Side-chain substitutions in a nanobody against a STAS-like domain

The target was a STAS-like domain-containing protein from an unclassified Rhodoferax.

Target sequence: MTTQIALHQYAIGRMLCMRCSAVPIRKTIELAFENEREVIVNFTGVEVTQSFVDELLGALILRDGPEIMQRLILKGCSEQTRGIVKFVAADRAEQFLLATH

Starting nanobody, numbered sequentially along the chain: QVQLVESGGGLVQAGASLRLSCAASGSTKGGLIITVGWYRQAPGKQRELVAAIEVLFNSENYADSVKGRFTISRDRAKNMVYLQMNSLKPEDTAVYYCNFKFLYGRGTYDSWGQGTQVTVSS

Structure prediction before any mutation:
């Protein structure tokens, strides 16, 4: 059974914009990874900021490397959200490479 | 570098099916895989996209000429990419290439296989 994390359950209104809002969600992802190969993160109905995405996903990439993204399925991303995710993932993957050679 | 090896090509009759496989091996060296896919090249023509998966969002894209007939899929655990080709037409005759696109720093890098021949006779 694959765990699905619906981001709208954490939003006030339609926005998730704060790093502090991302931290408990990231910890939920990390806990789910103990029991699941893949985790679904559902962005439907929610707009996000770069800061939120960086704390949610960027921190995972920086700690574990860009291959951790293969364990996530990102559903319901708007075009704006897709752009933010690509930017954050590229930036943190580059930083991971520089830190590890 | 990632090395890609295609298999599953061959000579078939029009209307038949084939399944292509692409095995990926080697190191990404911290690059982020963003697209996996299949391209094809017929003699005297340019290489063209057949099907691709945008990995971050698990979304599929197909050339118009193959929609409804071809299906791309991926086995993330085995680093395999597949192309199921149904209702083959002589126009599908080409060398089929597996492609992985990586985001590496701020640039992209493509890895290509050597290709597998698909020939569809009438």
């Amino acid at each position: 059974m694959t765990t699905q994390i619906a981001l709208h359950q954490y939003a006030i209104g339609r926005m998730l914009c704060m790093r502090c809002s991302a931290v408990p969600i990231r910890k939920t992802i990390e806990l789910a990874f103990e029991n699941e190969r893949e985790v679904i993160v559902n962005f439907t109905g929610v707009e996000v900021t770069q800061s939120f995405v960086d704390e949610l996903l960027g921190a995972l990439i920086l700690r574990d490397g860009p291959e951790i993204m293969q364990r996530l399925i990102l559903k319901g991303c708007s075009e704006q959200t897709r752009g933010i995710v690509k930017f954050v993932a590229a930036d943190r993957a580059e930083q991971f490479l520089l830190a590890t050679h | 570098q990632v090395q890609l090896v295609e298999s599953g090509g061959g000579l078939v009759q029009a209307g038949a099916s084939l399944r292509l496989s692409c095995a990926a091996s080697g190191s990404t060296k911290g690059g982020l895989i963003i697209t996996v896919g299949w391209y094809r090249q017929a003699p005297g023509k340019q290489r063209e996209l057949v099907a691709a998966i945008e990995v971050l969002f698990n979304s599929e894209n197909y050339a118009d000429s193959v929609k409804g007939r071809f299906t791309i899929s991926r086995d993330r655990a085995k680093n395999m990419v597949y192309l199921q080709m149904n209702s083959l037409k002589p126009e599908d005759t080409a060398v089929y290439y597996c492609n992985f696109k990586f985001l590496y720093g701020r640039g992209t890098y493509d890895s290509w296989g050597q290709g597998t021949q698909v020939t569809v006779s009438s």

All structures and binding effects described here were predicted by computation, not measured in a laboratory.

In the first step, tyrosine in place of Phe57 left the nanobody a weaker predicted binder. In CDR2, the phenylalanine had nestled among the target's Leu74, Cys77, Arg82, Val85 and Lys86. The variant could not be placed reliably on the target, so the cause was uncertain, though the site may have lacked room for a hydroxyl. The starting design remained the running best.

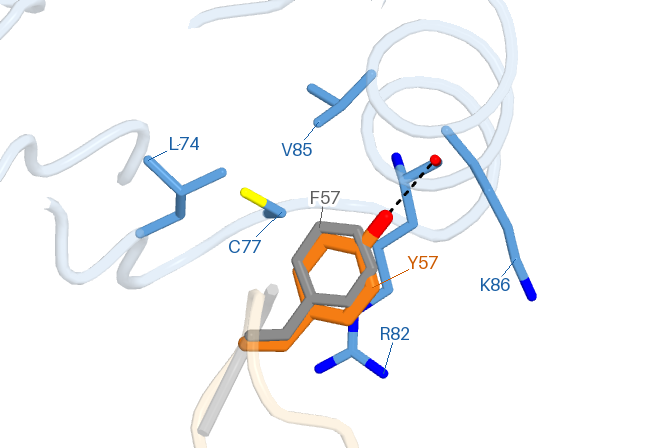
Tyrosine (orange) in place of Phe57 (gray), with target residues Leu74, Cys77, Arg82, Val85 and Lys86 (blue). In every panel, a dashed line is a polar contact in that particular model; the discussion ignores those that don't recur across predictions.

Phenylalanine in place of Leu32 was assessed next, and its computed binding was stronger than that of the running best. This CDR1 position kept its contacts with the target's Pro66, Met69 and Ala89 and added Gln70, suggesting that a broad ring covered the patch more fully. Elsewhere, the binder's Gly30 gained a backbone hydrogen bond to target Glu67, and the binder's Arg76 settled against target Glu38. Phe32 was carried forward.

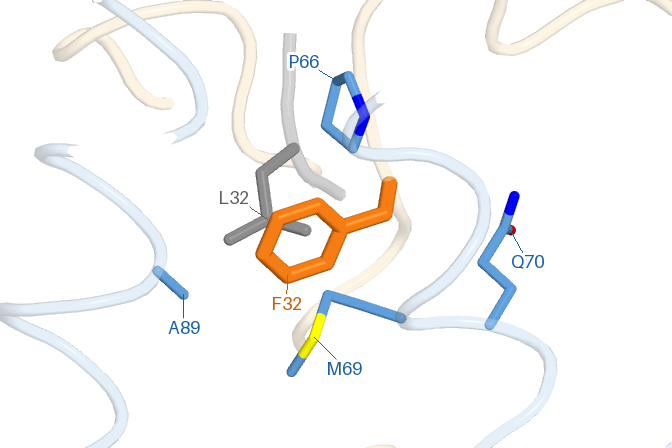
Phenylalanine in place of Leu32, with target Pro66, Met69, Gln70 and Ala89.

With aspartate in place of Gly30, predicted affinity was higher than that of the running best. The backbone bond to target Glu67 persisted, and the new side chain reached target Leu97. The binder's Arg106 also gained a backbone hydrogen bond to target Glu94. These additions apparently outweighed any repulsion between the aspartate and nearby Glu67, and Asp30 was kept.

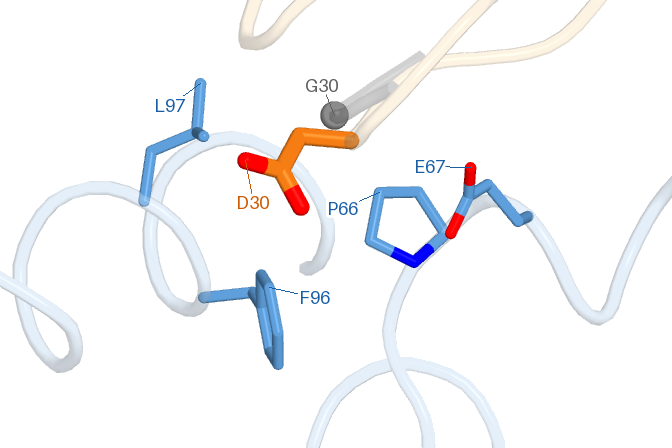
Aspartate in place of Gly30, with target Pro66, Glu67, Phe96 and Leu97.

Valine in place of Leu56 left modelled affinity essentially unchanged. Both CDR2 residues lay against target Met69 and made a backbone-to-backbone hydrogen bond with target Leu74, against which valine also packed. A smaller aliphatic group seemed sufficient but offered no advantage, so Leu56 stayed.

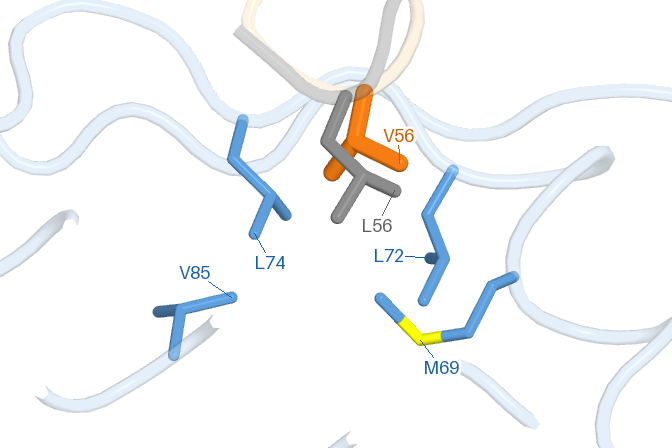
Valine in place of Leu56, with target Met69, Leu72, Leu74 and Val85.

The next step combined aspartate in place of Gly31, asparagine in place of Phe32 and threonine in place of Ser59, and binding was predicted to be far looser. Binder position 32 kept target Pro66 but lost Met69 and Gln70, while position 31 still only grazed the surface. Thr59 lacked the serine's hydrogen bond to target Arg82, and the binder's Arg106 lost both its salt bridge to target Asp91 and its backbone bond to Glu94. No single substitution could be blamed, and all three were discarded.

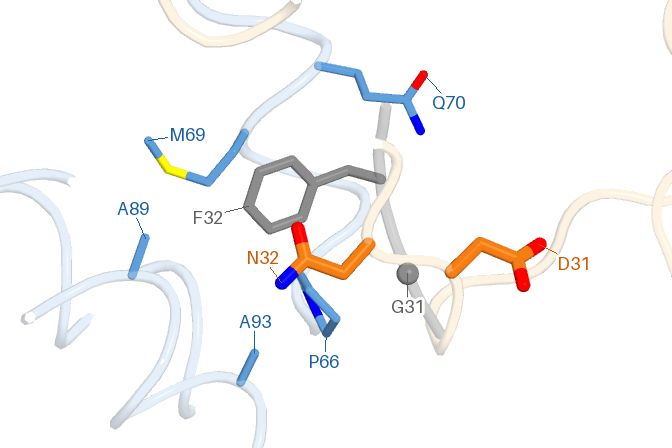
Asparagine in place of Phe32 and aspartate in place of Gly31, with target Pro66, Met69, Gln70, Ala89 and Ala93.

With aspartate in place of Phe32, the binder was expected to grip the target far less well. The ring had covered target Pro66, Met69 and Gln70, but no trustworthy arrangement emerged for the variant. A short, charged group was plausibly ill suited to this largely nonpolar patch, since burying a carboxylate strips away its water. Phe32 was retained.

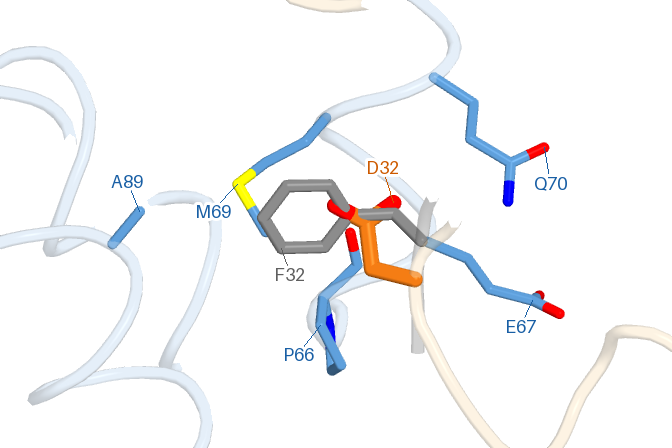
Aspartate in place of Phe32, with target Pro66, Glu67, Met69, Gln70 and Ala89.

Leucine in place of Lys29 made the nanobody a much weaker predicted binder. Either residue only brushed target Glu67. The binder's Phe32 picked up a contact with target Ala89, while Arg106 in CDR3 lost its packing and backbone bond to target Glu94. Removing a positive charge near a glutamate may have mattered, but the local contacts did not explain so large a loss. Lys29 stayed.

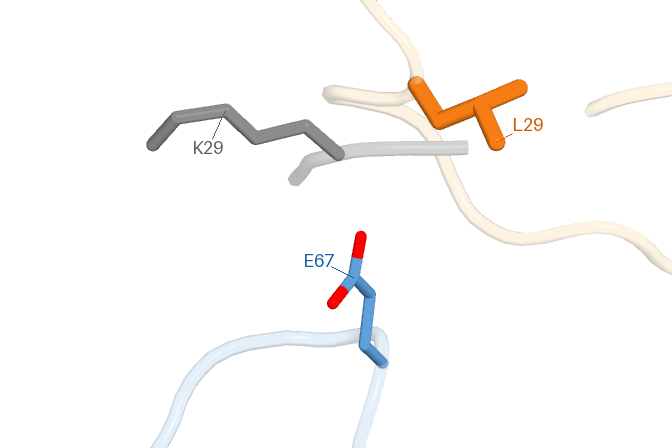
Leucine in place of Lys29, with target Glu67.

When phenylalanine in place of Leu56 was assessed, computed binding was far weaker than that of the running best. The ring preserved the interactions with target Met69 and Leu74 and added Ala89. However, the binder's Phe32 parted from target Gln70, its Tyr104 from target Leu97, and its Arg106 lost the salt bridge to target Asp91. Since valine had been tolerated, the extra bulk probably shifted the binder's seating. The substitution was dropped.

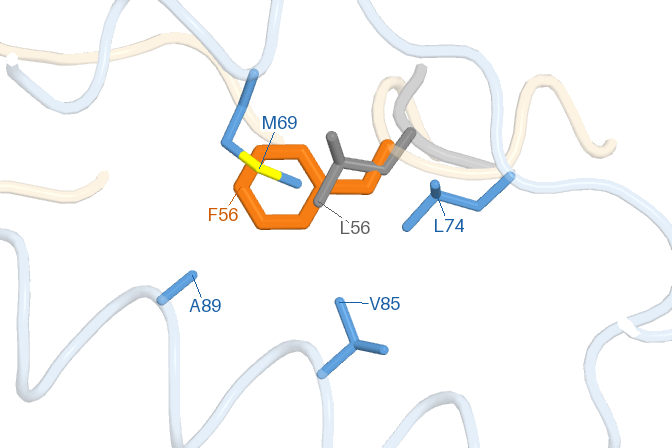
Phenylalanine in place of Leu56, with target Met69, Leu74, Val85 and Ala89.

For glutamine in place of Leu103, modelled affinity came out higher than that of the running best. Both CDR3 side chains rested on target Ala90, so the contacts did not account for the gain. An amide might have been more comfortable if the position was partly exposed to water. Gln103 was carried forward.

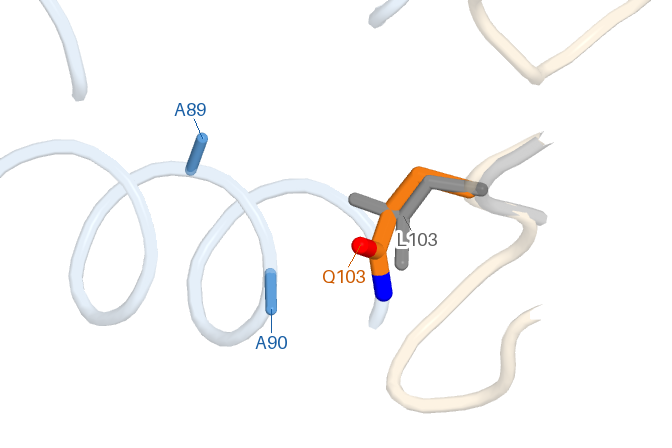
Glutamine in place of Leu103, with target Ala89 and Ala90.

Together, serine in place of Gly31, lysine in place of Ile33 and aspartate in place of Asn58 boosted predicted affinity. Asp58 lay against target Ile73, which the asparagine had only skimmed, and Ser31 remained peripheral. Lys33 gave up the isoleucine's packing and backbone hydrogen bond with target Gln70, and the binder's Arg76 lost its bond to that residue's backbone. This mixed exchange neither explained the gain nor singled out a substitution. All three entered the running best.

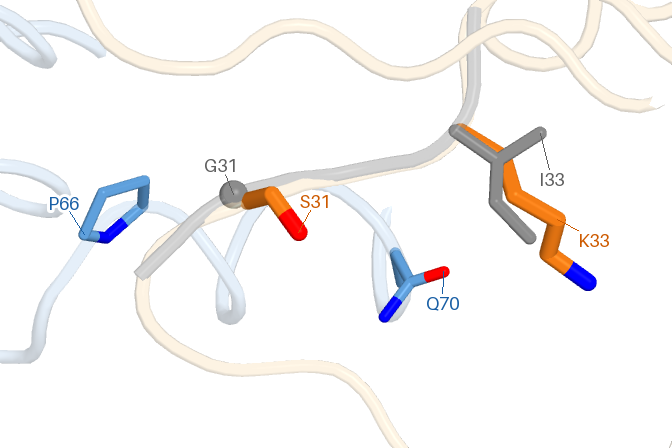
Serine in place of Gly31 and lysine in place of Ile33, with target Pro66 and Gln70.

Asparagine in place of Asp30 gave predicted binding practically indistinguishable from that of the running best. The neutral amide kept the backbone bond to target Glu67 and the contact with Leu97, implying that negative charge had not driven the earlier gain at this position. Asp30 remained.

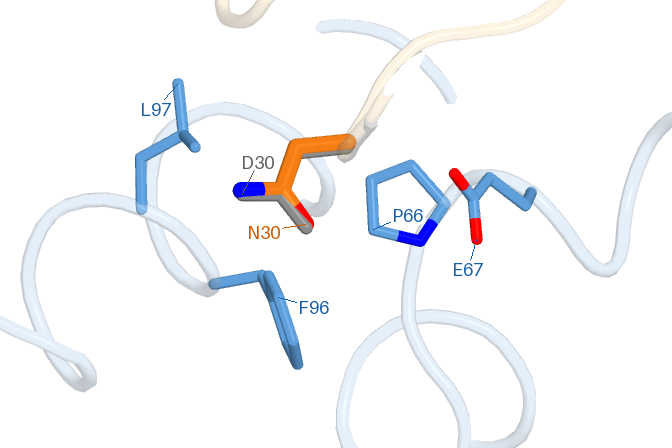
Asparagine in place of Asp30, with target Pro66, Glu67, Phe96 and Leu97.

With tyrosine in place of Arg106, the binder was computed to hold the target about as firmly. The salt bridge to target Asp91 gave way to a hydrogen bond, packing spread from Glu94 to include Ala90 and Asp91, and the backbone bond to Glu94 survived. Positive charge thus appeared dispensable, although the running best kept Arg106.

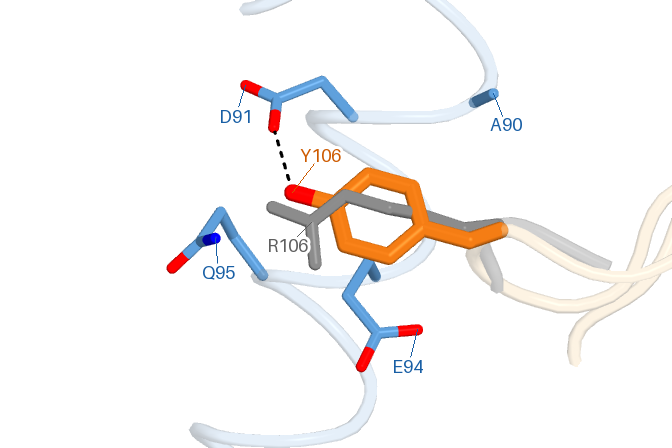
Tyrosine in place of Arg106, with target Ala90, Asp91, Glu94 and Gln95.

Leucine in place of Tyr104 left the nanobody about equally good as a predicted binder. Each side chain leaned on target Leu97, which seemed to require a hydrophobic partner but not an aromatic one. Tyr104 was retained.

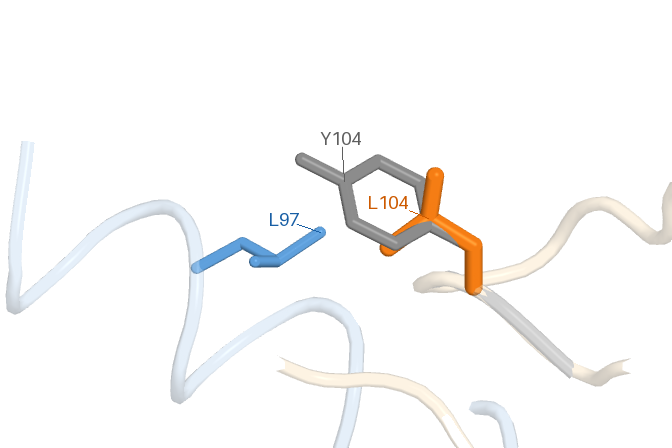
Leucine in place of Tyr104, with target Leu97.

The variant with glutamine in place of Arg106 had modelled binding on par with that of the running best. Glutamine lost the salt bridge to target Asp91, added contact with Ala90, and maintained both the packing and the backbone bond to Glu94. Those Glu94 interactions, shared by arginine, tyrosine and glutamine, probably mattered more than the ion pair. Arg106 again stayed.

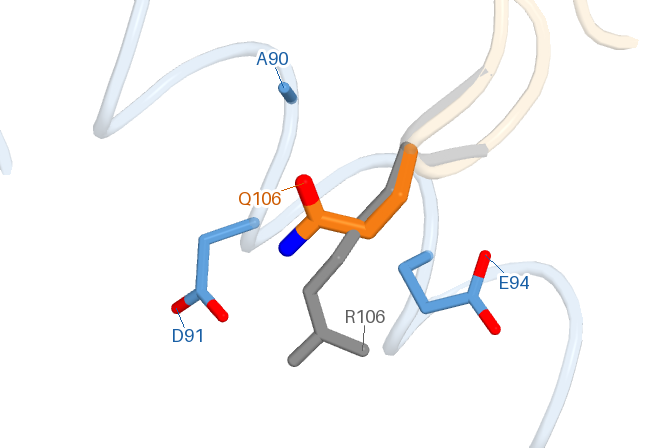
Glutamine in place of Arg106, with target Ala90, Asp91 and Glu94.

With histidine in place of Asp30, expected affinity was much the same as that of the running best. Histidine preserved the interactions with target Glu67 and Leu97 and also reached Phe96, to no evident benefit. The substitution was not adopted.

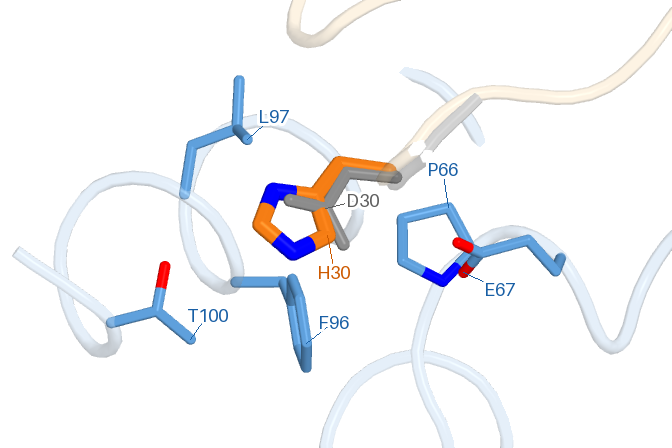
Histidine in place of Asp30, with target Pro66, Glu67, Phe96, Leu97 and Thr100.

Leucine in place of Gly105 compromised predicted affinity. Glycine had lightly touched target Ala90, Ala93, Glu94 and Leu97, whereas leucine pressed against the latter two. The binder's Phe32 gained contact with target Ala89, and its Arg106 traded the backbone bond to target Glu94 for a salt bridge. The added side chain may have pushed CDR3 out of position along the target helix. Gly105 was kept.

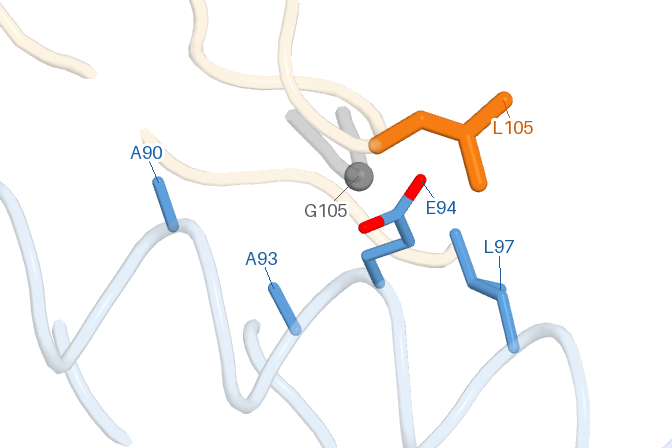
Leucine in place of Gly105, with target Ala90, Ala93, Glu94 and Leu97.

The best design overall carried Asp30, Ser31, Phe32, Lys33, Asp58 and Gln103. It was predicted to bind far better than the starting nanobody, and its interface was modelled with confidence.

Final sequence: QVQLVESGGGLVQAGASLRLSCAASGSTKDSFKITVGWYRQAPGKQRELVAAIEVLFDSENYADSVKGRFTISRDRAKNMVYLQMNSLKPEDTAVYYCNFKFQYGRGTYDSWGQGTQVTVSS

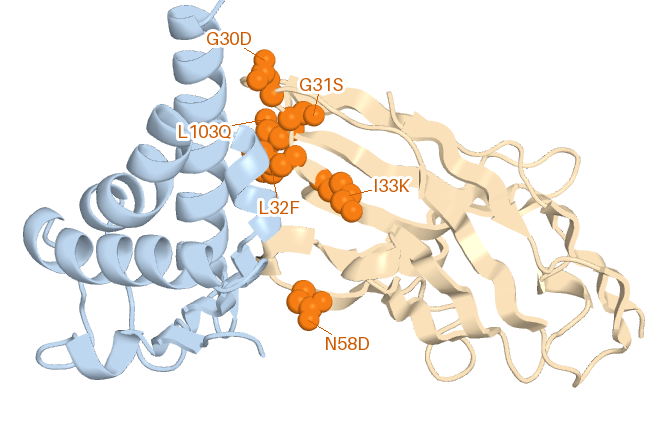
The whole final complex, with the target pale blue, the binder pale orange and side chains that differ from the start as orange spheres.

Against this target, the predictions favored two phenylalanines on the binder: Phe32 over target Pro66, Met69 and Gln70, and Phe57 among target Leu74, Cys77, Arg82, Val85 and Lys86. Binder position 56 suited a modest aliphatic side chain, and position 30 a side chain able to reach target Leu97, charged or not. In CDR3, they favored glutamine over leucine at 103 and glycine over leucine at 105, accepted tyrosine or leucine at 104, and allowed varied residues at 106 where the backbone bond to target Glu94 survived. The final interface also included salt bridges from binder Glu54 to target Arg82 and Lys86 and from binder Arg76 to target Glu38, plus a hydrogen bond from binder Ser59 to target Arg82, although none was tested in isolation. The changes to avoid in the binder, by these predictions, were tyrosine at 57, aspartate at 32, added bulk at 56 or 105, and leucine in place of Lys29.